The starting design was a 117-residue nanobody against a HicB-like antitoxin domain protein from the Parcubacteria group. It sat across several strands of the target and an acidic loop, using all three CDRs and part of its framework. All structures and binding effects described here were computed, and none was measured.

Target sequence: MKQLIHQRWFPIVVEKDEDGFFVAVNPSLAGCYSQGKTIEEALVNVQEATELCLESVDEKEASRDTQVSVHLIAA

Starting nanobody, numbered sequentially rather than by an antibody scheme: EVQLVESGGGLVQPGRSLTLSCAASGFIDSNQRVGWYRQAPGKQRELVAAIFLGTPHYADSVKGRFTISRDNAKNSIYLQMNSLRPEDTALYYCAAKDLGGNRRRYWGQGTQVTVSS

Structure prediction before any mutation:
């Protein structure tokens, strides 16, 4: 059982690209994204990418609690 | 900016093997999807194989016969093509795609593979 040391929720944006991959992006962390053949796979992979990205920021930024909302707009 | 140069194409007999190489002249980091695409005469370009963070993906038509690999030290991408068939005849392109904010894709000029008796 994995022990939770930090619990912070992140928004994840998933889009299917022209090659048929689902690309998952964590917009809260620079350079934090992954992909999968299904949405579920992409989400599992971006969870791992998020954990790695948090290791590369200082402890203050890694534990920062930010309010997030997600909105869709037409253009 | 990334420039991609393919090599290793040629004329081979069915059942033979061929290795394609793609040399990159700019930075290719681990967060880019790199891959091989092909276009046969009269057909649309199709994904053959891609690799991202060490995880490969293959088109069904090449699964078990082709292997993609990446050598970060040499800044190069390879496609090992075994058990070649006439249907594999195409212009093969190397490509890299940034999955980050700009979503840019970079293409090579292509290398011809012809499988014929």
């Amino acid at each position: 059982m994995k022990q939770l040391i930090h619990q912070r929720w992140f928004p994840i944006v998933v889009e299917k690209d022209e090659d048929g991959f689902f690309v998952a992006v964590n917009p809260s962390l620079a350079g934090c994204y992954s992909q999968g053949k299904t949405i579920e796979e992409a989400l599992v992979n971006v969870q791992e990418a998020t954990e790695l990205c948090l290791e590369s920021v200082d402890e203050k930024e890694a534990s920062r609690d930010t309010q997030v909302s997600v909105h869709l707009i037409a253009a | 900016e990334v420039q991609l140069v393919e090599s290793g194409g040629g004329l081979v007999q069915p059942g033979r093997s061929l290795t394609l190489s793609c040399a990159a002249s700019g930075f290719i980091d681990s967060n880019q999807r790199v891959g091989w695409y092909r276009q046969a005469p009269g057909k649309q370009r199709e994904l053959v194989a891609a690799i991202f963070l060490g995880t490969p993906h293959y088109a069904d038509s090449v699964k078990g016969r082709f292997t993609i690999s990446r050598d970060n030290a040499k800044n190069s991408i390879y496609l090992q093509m075994n058990s070649l068939r006439p249907e594999d005849t195409a212009l093969y392109y190397c490509a890299a795609k940034d999955l980050g904010g700009n979503r840019r894709r970079y293409w090579g000029q292509g290398t011809q593979v012809t499988v014929s008796s």

The binder's Arg33 (CDR1) and Lys97, Arg103 and Arg105 (CDR3) formed salt bridges with the target's acidic run of Glu15, Asp17, Glu18 and Asp19. Target Phe21 was surrounded by binder Arg33, Leu47, Ala50 and His57, while binder Asn31, Phe52 and Leu99 covered the strand carrying target Tyr33, Ser34 and Gln35. Each new design was built on the best so far, the working design, and its swaps were dropped unless I say they were kept.

The first design had phenylalanine in place of Arg33 and valine in place of Phe52, and was predicted to bind far more weakly. Arg33 had paired with target Asp17 and Asp19 and hydrogen-bonded to Gln35, while Phe52 in CDR2 had rested on target Ser34 and Gln35. The variant could not be placed reliably, and either the lost charge or the lost ring could have been responsible.

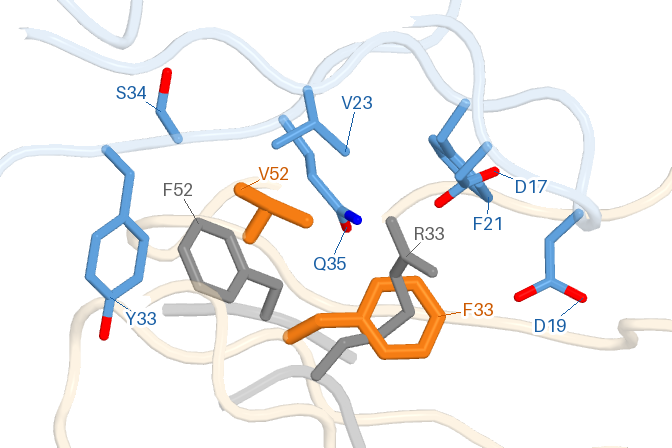
Phenylalanine for Arg33 and valine for Phe52 near target Asp17, Asp19 and Gln35, with old side chains gray, new ones orange and target residues blue. Each close-up shows one of several predicted models, with close polar atoms joined by dashes; only those that persist from model to model count as bonds in the text.

With isoleucine in place of Leu99, predicted affinity stayed about the same. Both isomers lay against target Val23, Tyr33 and Gln35, so this patch seemed indifferent to where the side chain branched.

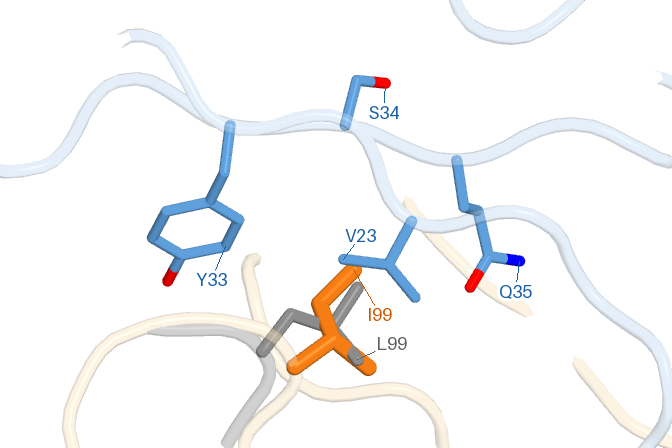
Isoleucine for Leu99 beside target Val23, Tyr33 and Gln35.

Asparagine in place of Lys97, together with tyrosine in place of Arg105, weakened the modelled interaction. Lys97 had formed salt bridges with target Asp17 and Glu18, and Arg105 with Glu18 and Asp19. No dependable pose emerged, but less positive charge facing those carboxylates was a plausible cause.

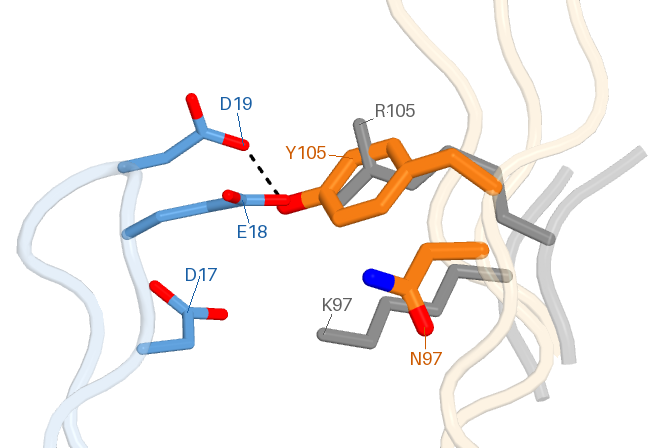
Asparagine for Lys97 and tyrosine for Arg105 by target Asp17, Glu18 and Asp19.

Next came leucine in place of Asn31 and tyrosine in place of Leu99, and predicted affinity fell. Both original residues had touched target Tyr33, with Asn31 in CDR1 adding a backbone hydrogen bond. The replacements may have crowded that ring, although their placement was too uncertain to tell.

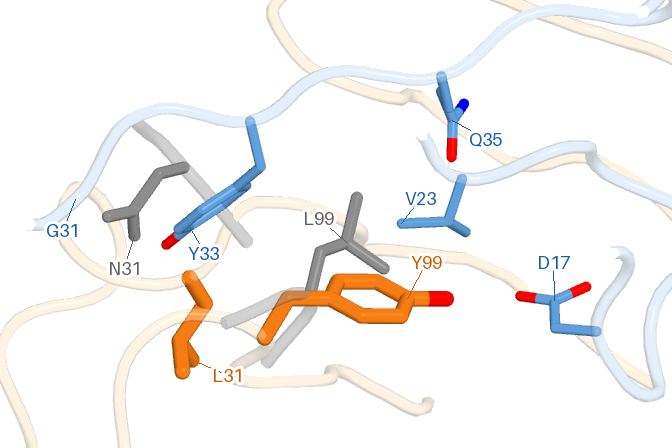
Leucine for Asn31 and tyrosine for Leu99, laid onto the earlier pose, near target Val23, Tyr33 and Gln35.

A design with asparagine in place of His57 was predicted to bind more tightly and became the working design. This CDR2 residue lay against target Phe21 and Lys37 both before and after. A small neutral amide might fit more easily between a ring and a lysine, but the contacts alone did not explain the gain.

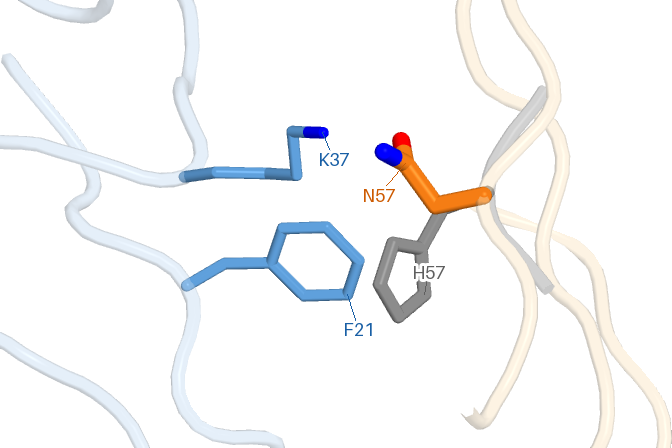
Asparagine for His57 beside target Phe21 and Lys37.

With arginine in place of Leu53 and isoleucine in place of Leu99, predicted affinity rose, and both swaps were kept. Leu53 in CDR2 had lacked a stable partner, whereas arginine, a long hydrogen-bond donor, reached the backbone of target Tyr33. Binder Asn31 also gained a hydrogen bond to that tyrosine. Ile99 held target Val23 and Tyr33 but left Gln35. Since isoleucine alone had made little difference, arginine was the likelier contributor.

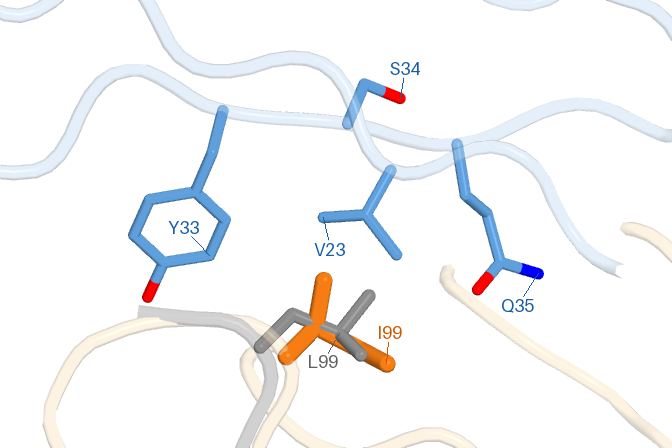
Isoleucine for Leu99 with target Val23, Tyr33, Ser34 and Gln35.

Aspartate in place of Ser30 and glycine in place of Asn31 made the modelled interaction stronger, and both joined the working design. Position 30 had no lasting target contact either way, and glycine only grazed target Tyr33, where asparagine had packed and hydrogen-bonded. The contacts therefore offered no explanation, though glycine may have let CDR1 adopt a more comfortable shape.

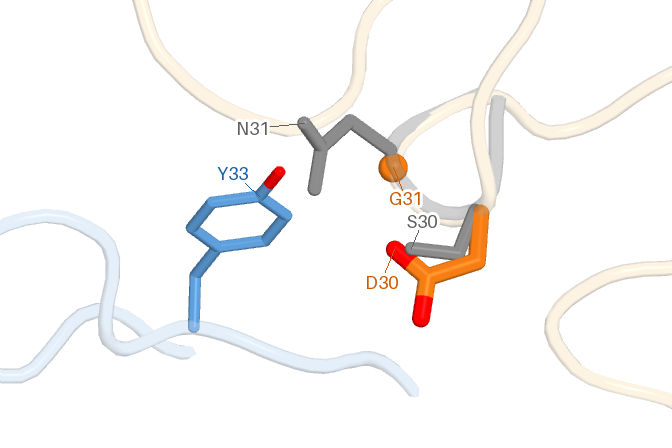
Aspartate for Ser30 and glycine for Asn31, with target Tyr33.

Lysine in place of Arg33 plus valine in place of Ala50 was expected to reduce affinity sharply. Both original residues had touched target Phe21, and the variant had no trustworthy pose. Lysine kept the charge but lacked the branched guanidinium group suited to engaging target Asp17, Asp19 and Gln35 together, while valine added bulk in CDR2. Either could have mattered.

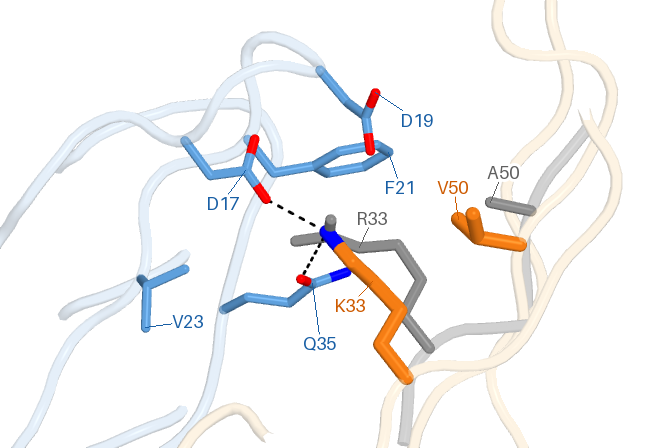
Lysine for Arg33 and valine for Ala50 near target Asp17, Asp19 and Phe21.

When tyrosine in place of Ala50 was the only swap, predicted affinity fell steeply. Tyrosine still touched target Phe21, but binder Asn57 lost hold of target Phe21 and Lys37, and Lys97 lost its salt bridge to target Asp17. The large ring apparently disturbed a fit that a methyl group had allowed.

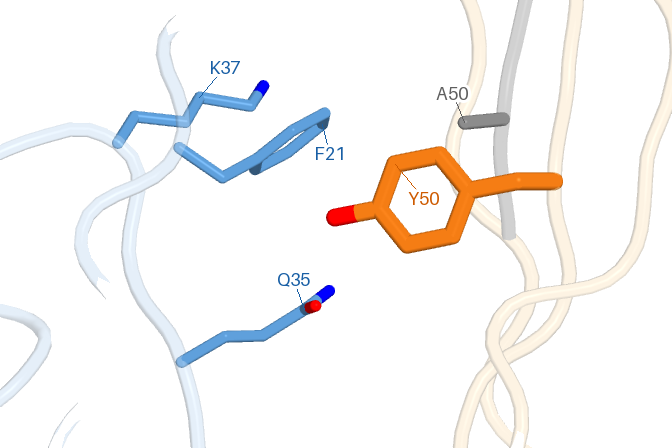
Tyrosine for Ala50 among target Phe21, Gln35 and Lys37.

Another design combined alanine in place of Arg53 with tyrosine in place of Asn57, and the modelled interaction got much weaker. Tyr57 retained the contacts with target Phe21 and Lys37, but alanine gave up the hydrogen bond to the backbone of target Tyr33. Binder Gly31 and Phe52 picked up contacts with that tyrosine, evidently without compensating. The missing bond and the extra bulk were both suspects.

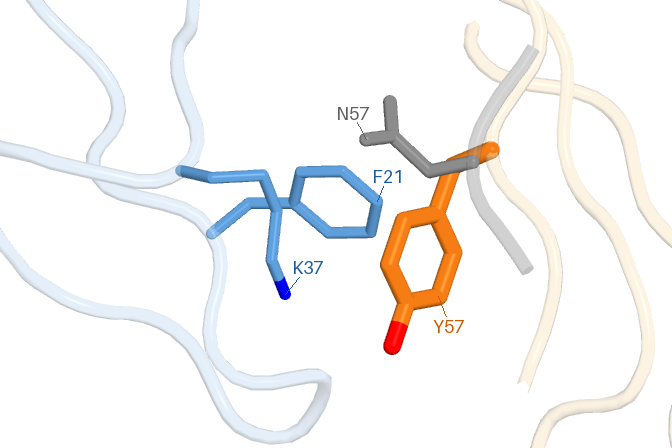
Tyrosine for Asn57 beside target Phe21 and Lys37.

Tyrosines in place of both Phe52 and Asn57 gave a design predicted to bind far more weakly. Each kept its predecessor's packing partners, and Tyr57 added a hydrogen bond to target Glu41. However, binder Ala50 came away from target Phe21, suggesting that the new bond was worth less than a close fit around that ring.

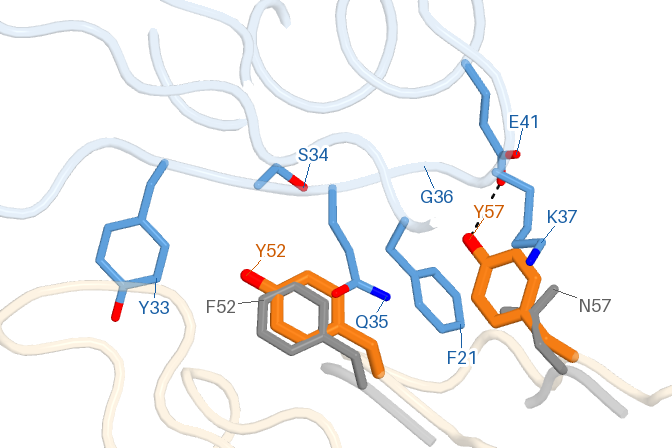
Tyrosines for Phe52 and Asn57 near target Phe21, Gln35, Lys37 and Glu41.

Tyrosine in place of Arg103 was expected to reduce affinity. The salt bridge to target Glu15 disappeared, the neutral ring found no regular partner, and binder Arg105 stopped packing against target Glu18. That pointed to a useful charge pair at this end of the acidic run.

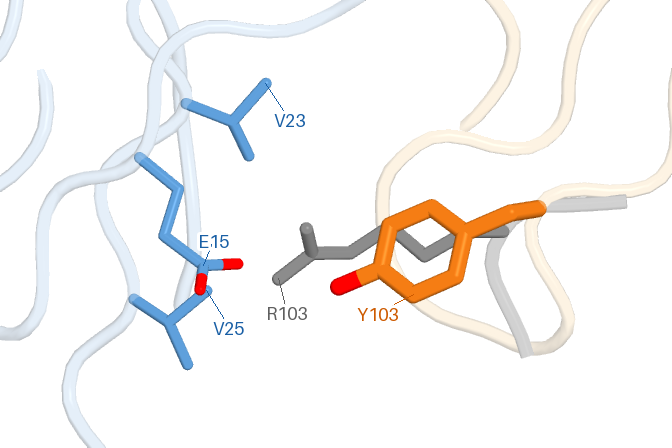
Tyrosine for Arg103 near target Glu15, Val23 and Val25.

Tyrosine in place of Arg105 left predicted affinity essentially unchanged. Salt bridges to target Glu18 and Asp19 gave way to a hydrogen bond with Glu18, while binder Lys97 shifted from target Asp17 to Asp19, perhaps covering the loss. This made Lys97 the likelier source of the drop when both were swapped, although the working design had changed since then.

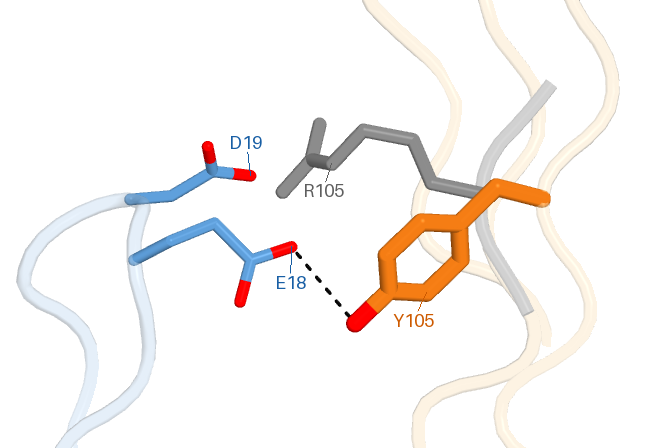
Tyrosine for Arg105 beside target Glu18 and Asp19.

With phenylalanine in place of Gly31 and aspartate in place of Arg33, the modelled interaction became far weaker. No convincing pose was found. In the old arrangement, aspartate would have faced like charges on target Asp17 and Asp19, and phenylalanine would have needed room beside target Tyr33, so repulsion and crowding were both possible.

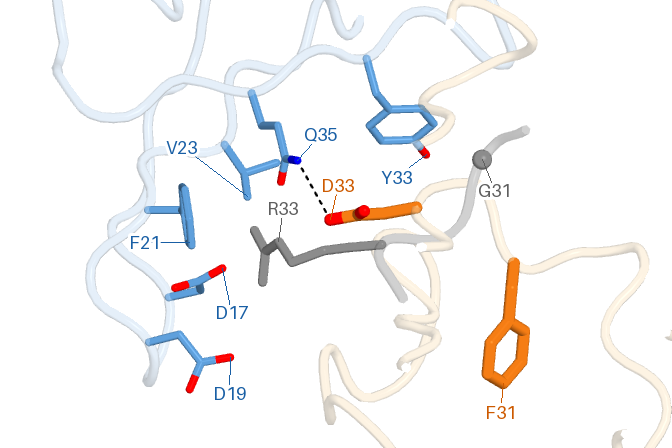
Phenylalanine for Gly31 and aspartate for Arg33 near target Asp17, Asp19 and Tyr33.

The design carrying asparagine in place of Phe52 was predicted to bind more weakly. Asparagine still reached target Gln35 but no longer Ser34. Although binder Ile99 gained contacts with both, a broad aromatic face seemed to cover this strand better than a short polar group.

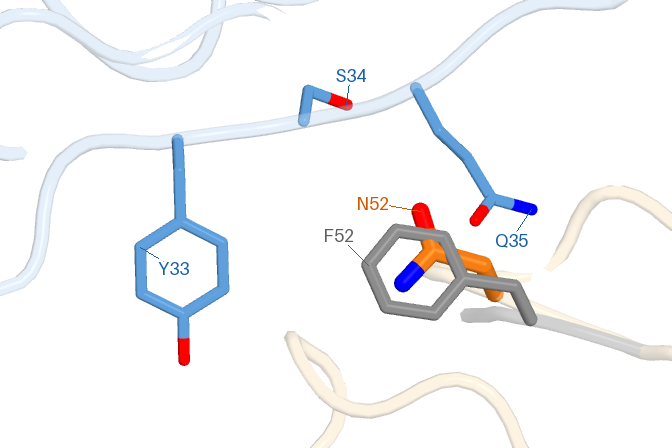
Asparagine for Phe52 by target Tyr33, Ser34 and Gln35.

Serine in place of Asp30 and leucine in place of Val34 made no appreciable difference to predicted affinity. Neither CDR1 position engaged the target consistently before or after, though binder Lys97 lost its salt bridge to target Asp17. Tolerance of the restored serine hinted that Gly31 had mattered more than Asp30 in their joint gain.

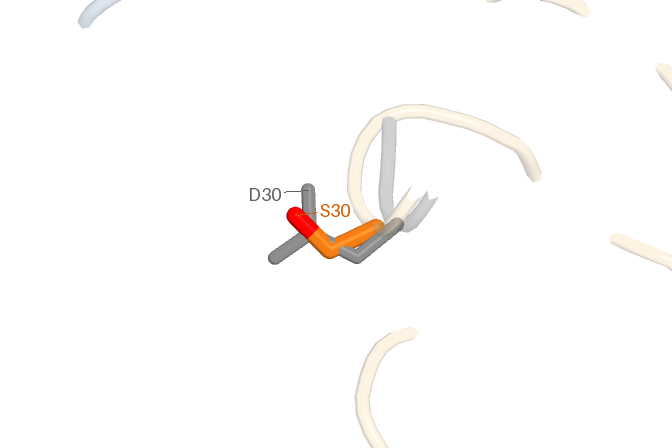
Serine for Asp30, with no target residue close enough to draw.

With tyrosine in place of Arg53, predicted affinity fell a long way. The hydrogen bond to the backbone of target Tyr33 vanished, and the new ring made no persistent contact. As in the design with alanine here, binder Gly31 and Phe52 gained contacts with that target residue to no avail. This single swap supported a substantial role for the arginine.

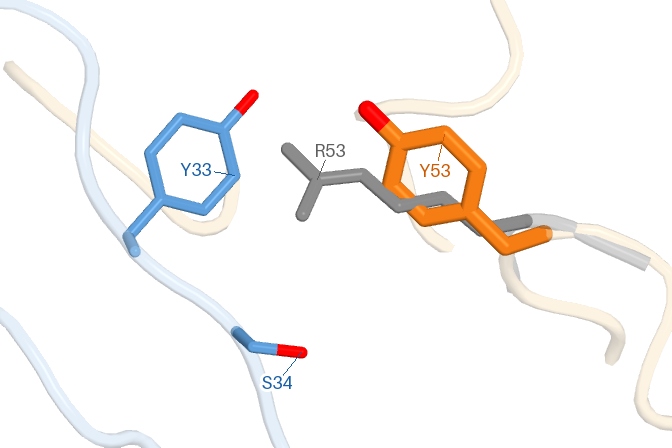
Tyrosine for Arg53 near target Tyr33 and Ser34.

Isoleucine in place of Arg33 alongside methionine in place of Asn57 was expected to reduce affinity greatly. Isoleucine could not form the salt bridges to target Asp17 and Asp19, and methionine lengthened a side chain that had rested on target Phe21 and Lys37. The pose was unreliable, and the two effects could not be separated.

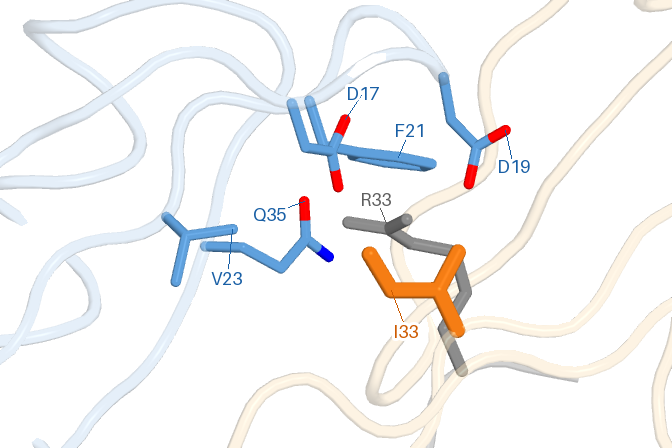
Isoleucine for Arg33 near target Asp17, Asp19, Phe21 and Gln35.

The best design overall carried Asp30, Gly31, Arg53, Asn57 and Ile99. It was predicted to bind far more tightly than the start, with moderate confidence in its modelled interface.

Final sequence: EVQLVESGGGLVQPGRSLTLSCAASGFIDDGQRVGWYRQAPGKQRELVAAIFRGTPNYADSVKGRFTISRDNAKNSIYLQMNSLRPEDTALYYCAAKDIGGNRRRYWGQGTQVTVSS

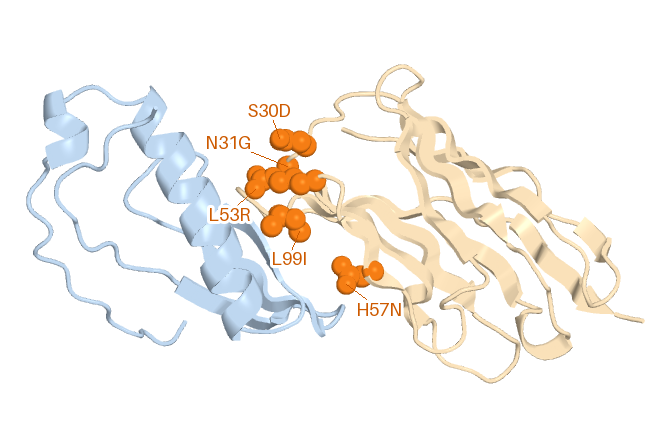
The final complex, with the target pale blue, the binder pale orange and side chains that differ from the start as orange spheres.

For this target, the predictions favored positive side chains facing the acidic run: binder Arg33 at target Asp17 and Asp19, Lys97 at Asp17 and Glu18, and Arg103 at Glu15, supported by a hydrogen bond from framework Tyr37 to target Asp19. Arg105 could give way to tyrosine. Every design lacking Arg33 had much lower predicted affinity, even with lysine there, although each also carried a second swap.

Along the target strand from Tyr33 to Gln35, they favored binder Arg53 bonding to the backbone, a phenyl ring at position 52, leucine or isoleucine at 99, and probably glycine at 31. Around target Phe21, they favored compact binder residues, Ala50 and Asn57, alongside framework Leu47. They argued against adding bulk around that phenylalanine, shrinking Phe52, or trading Arg53 or Arg103 for a neutral ring.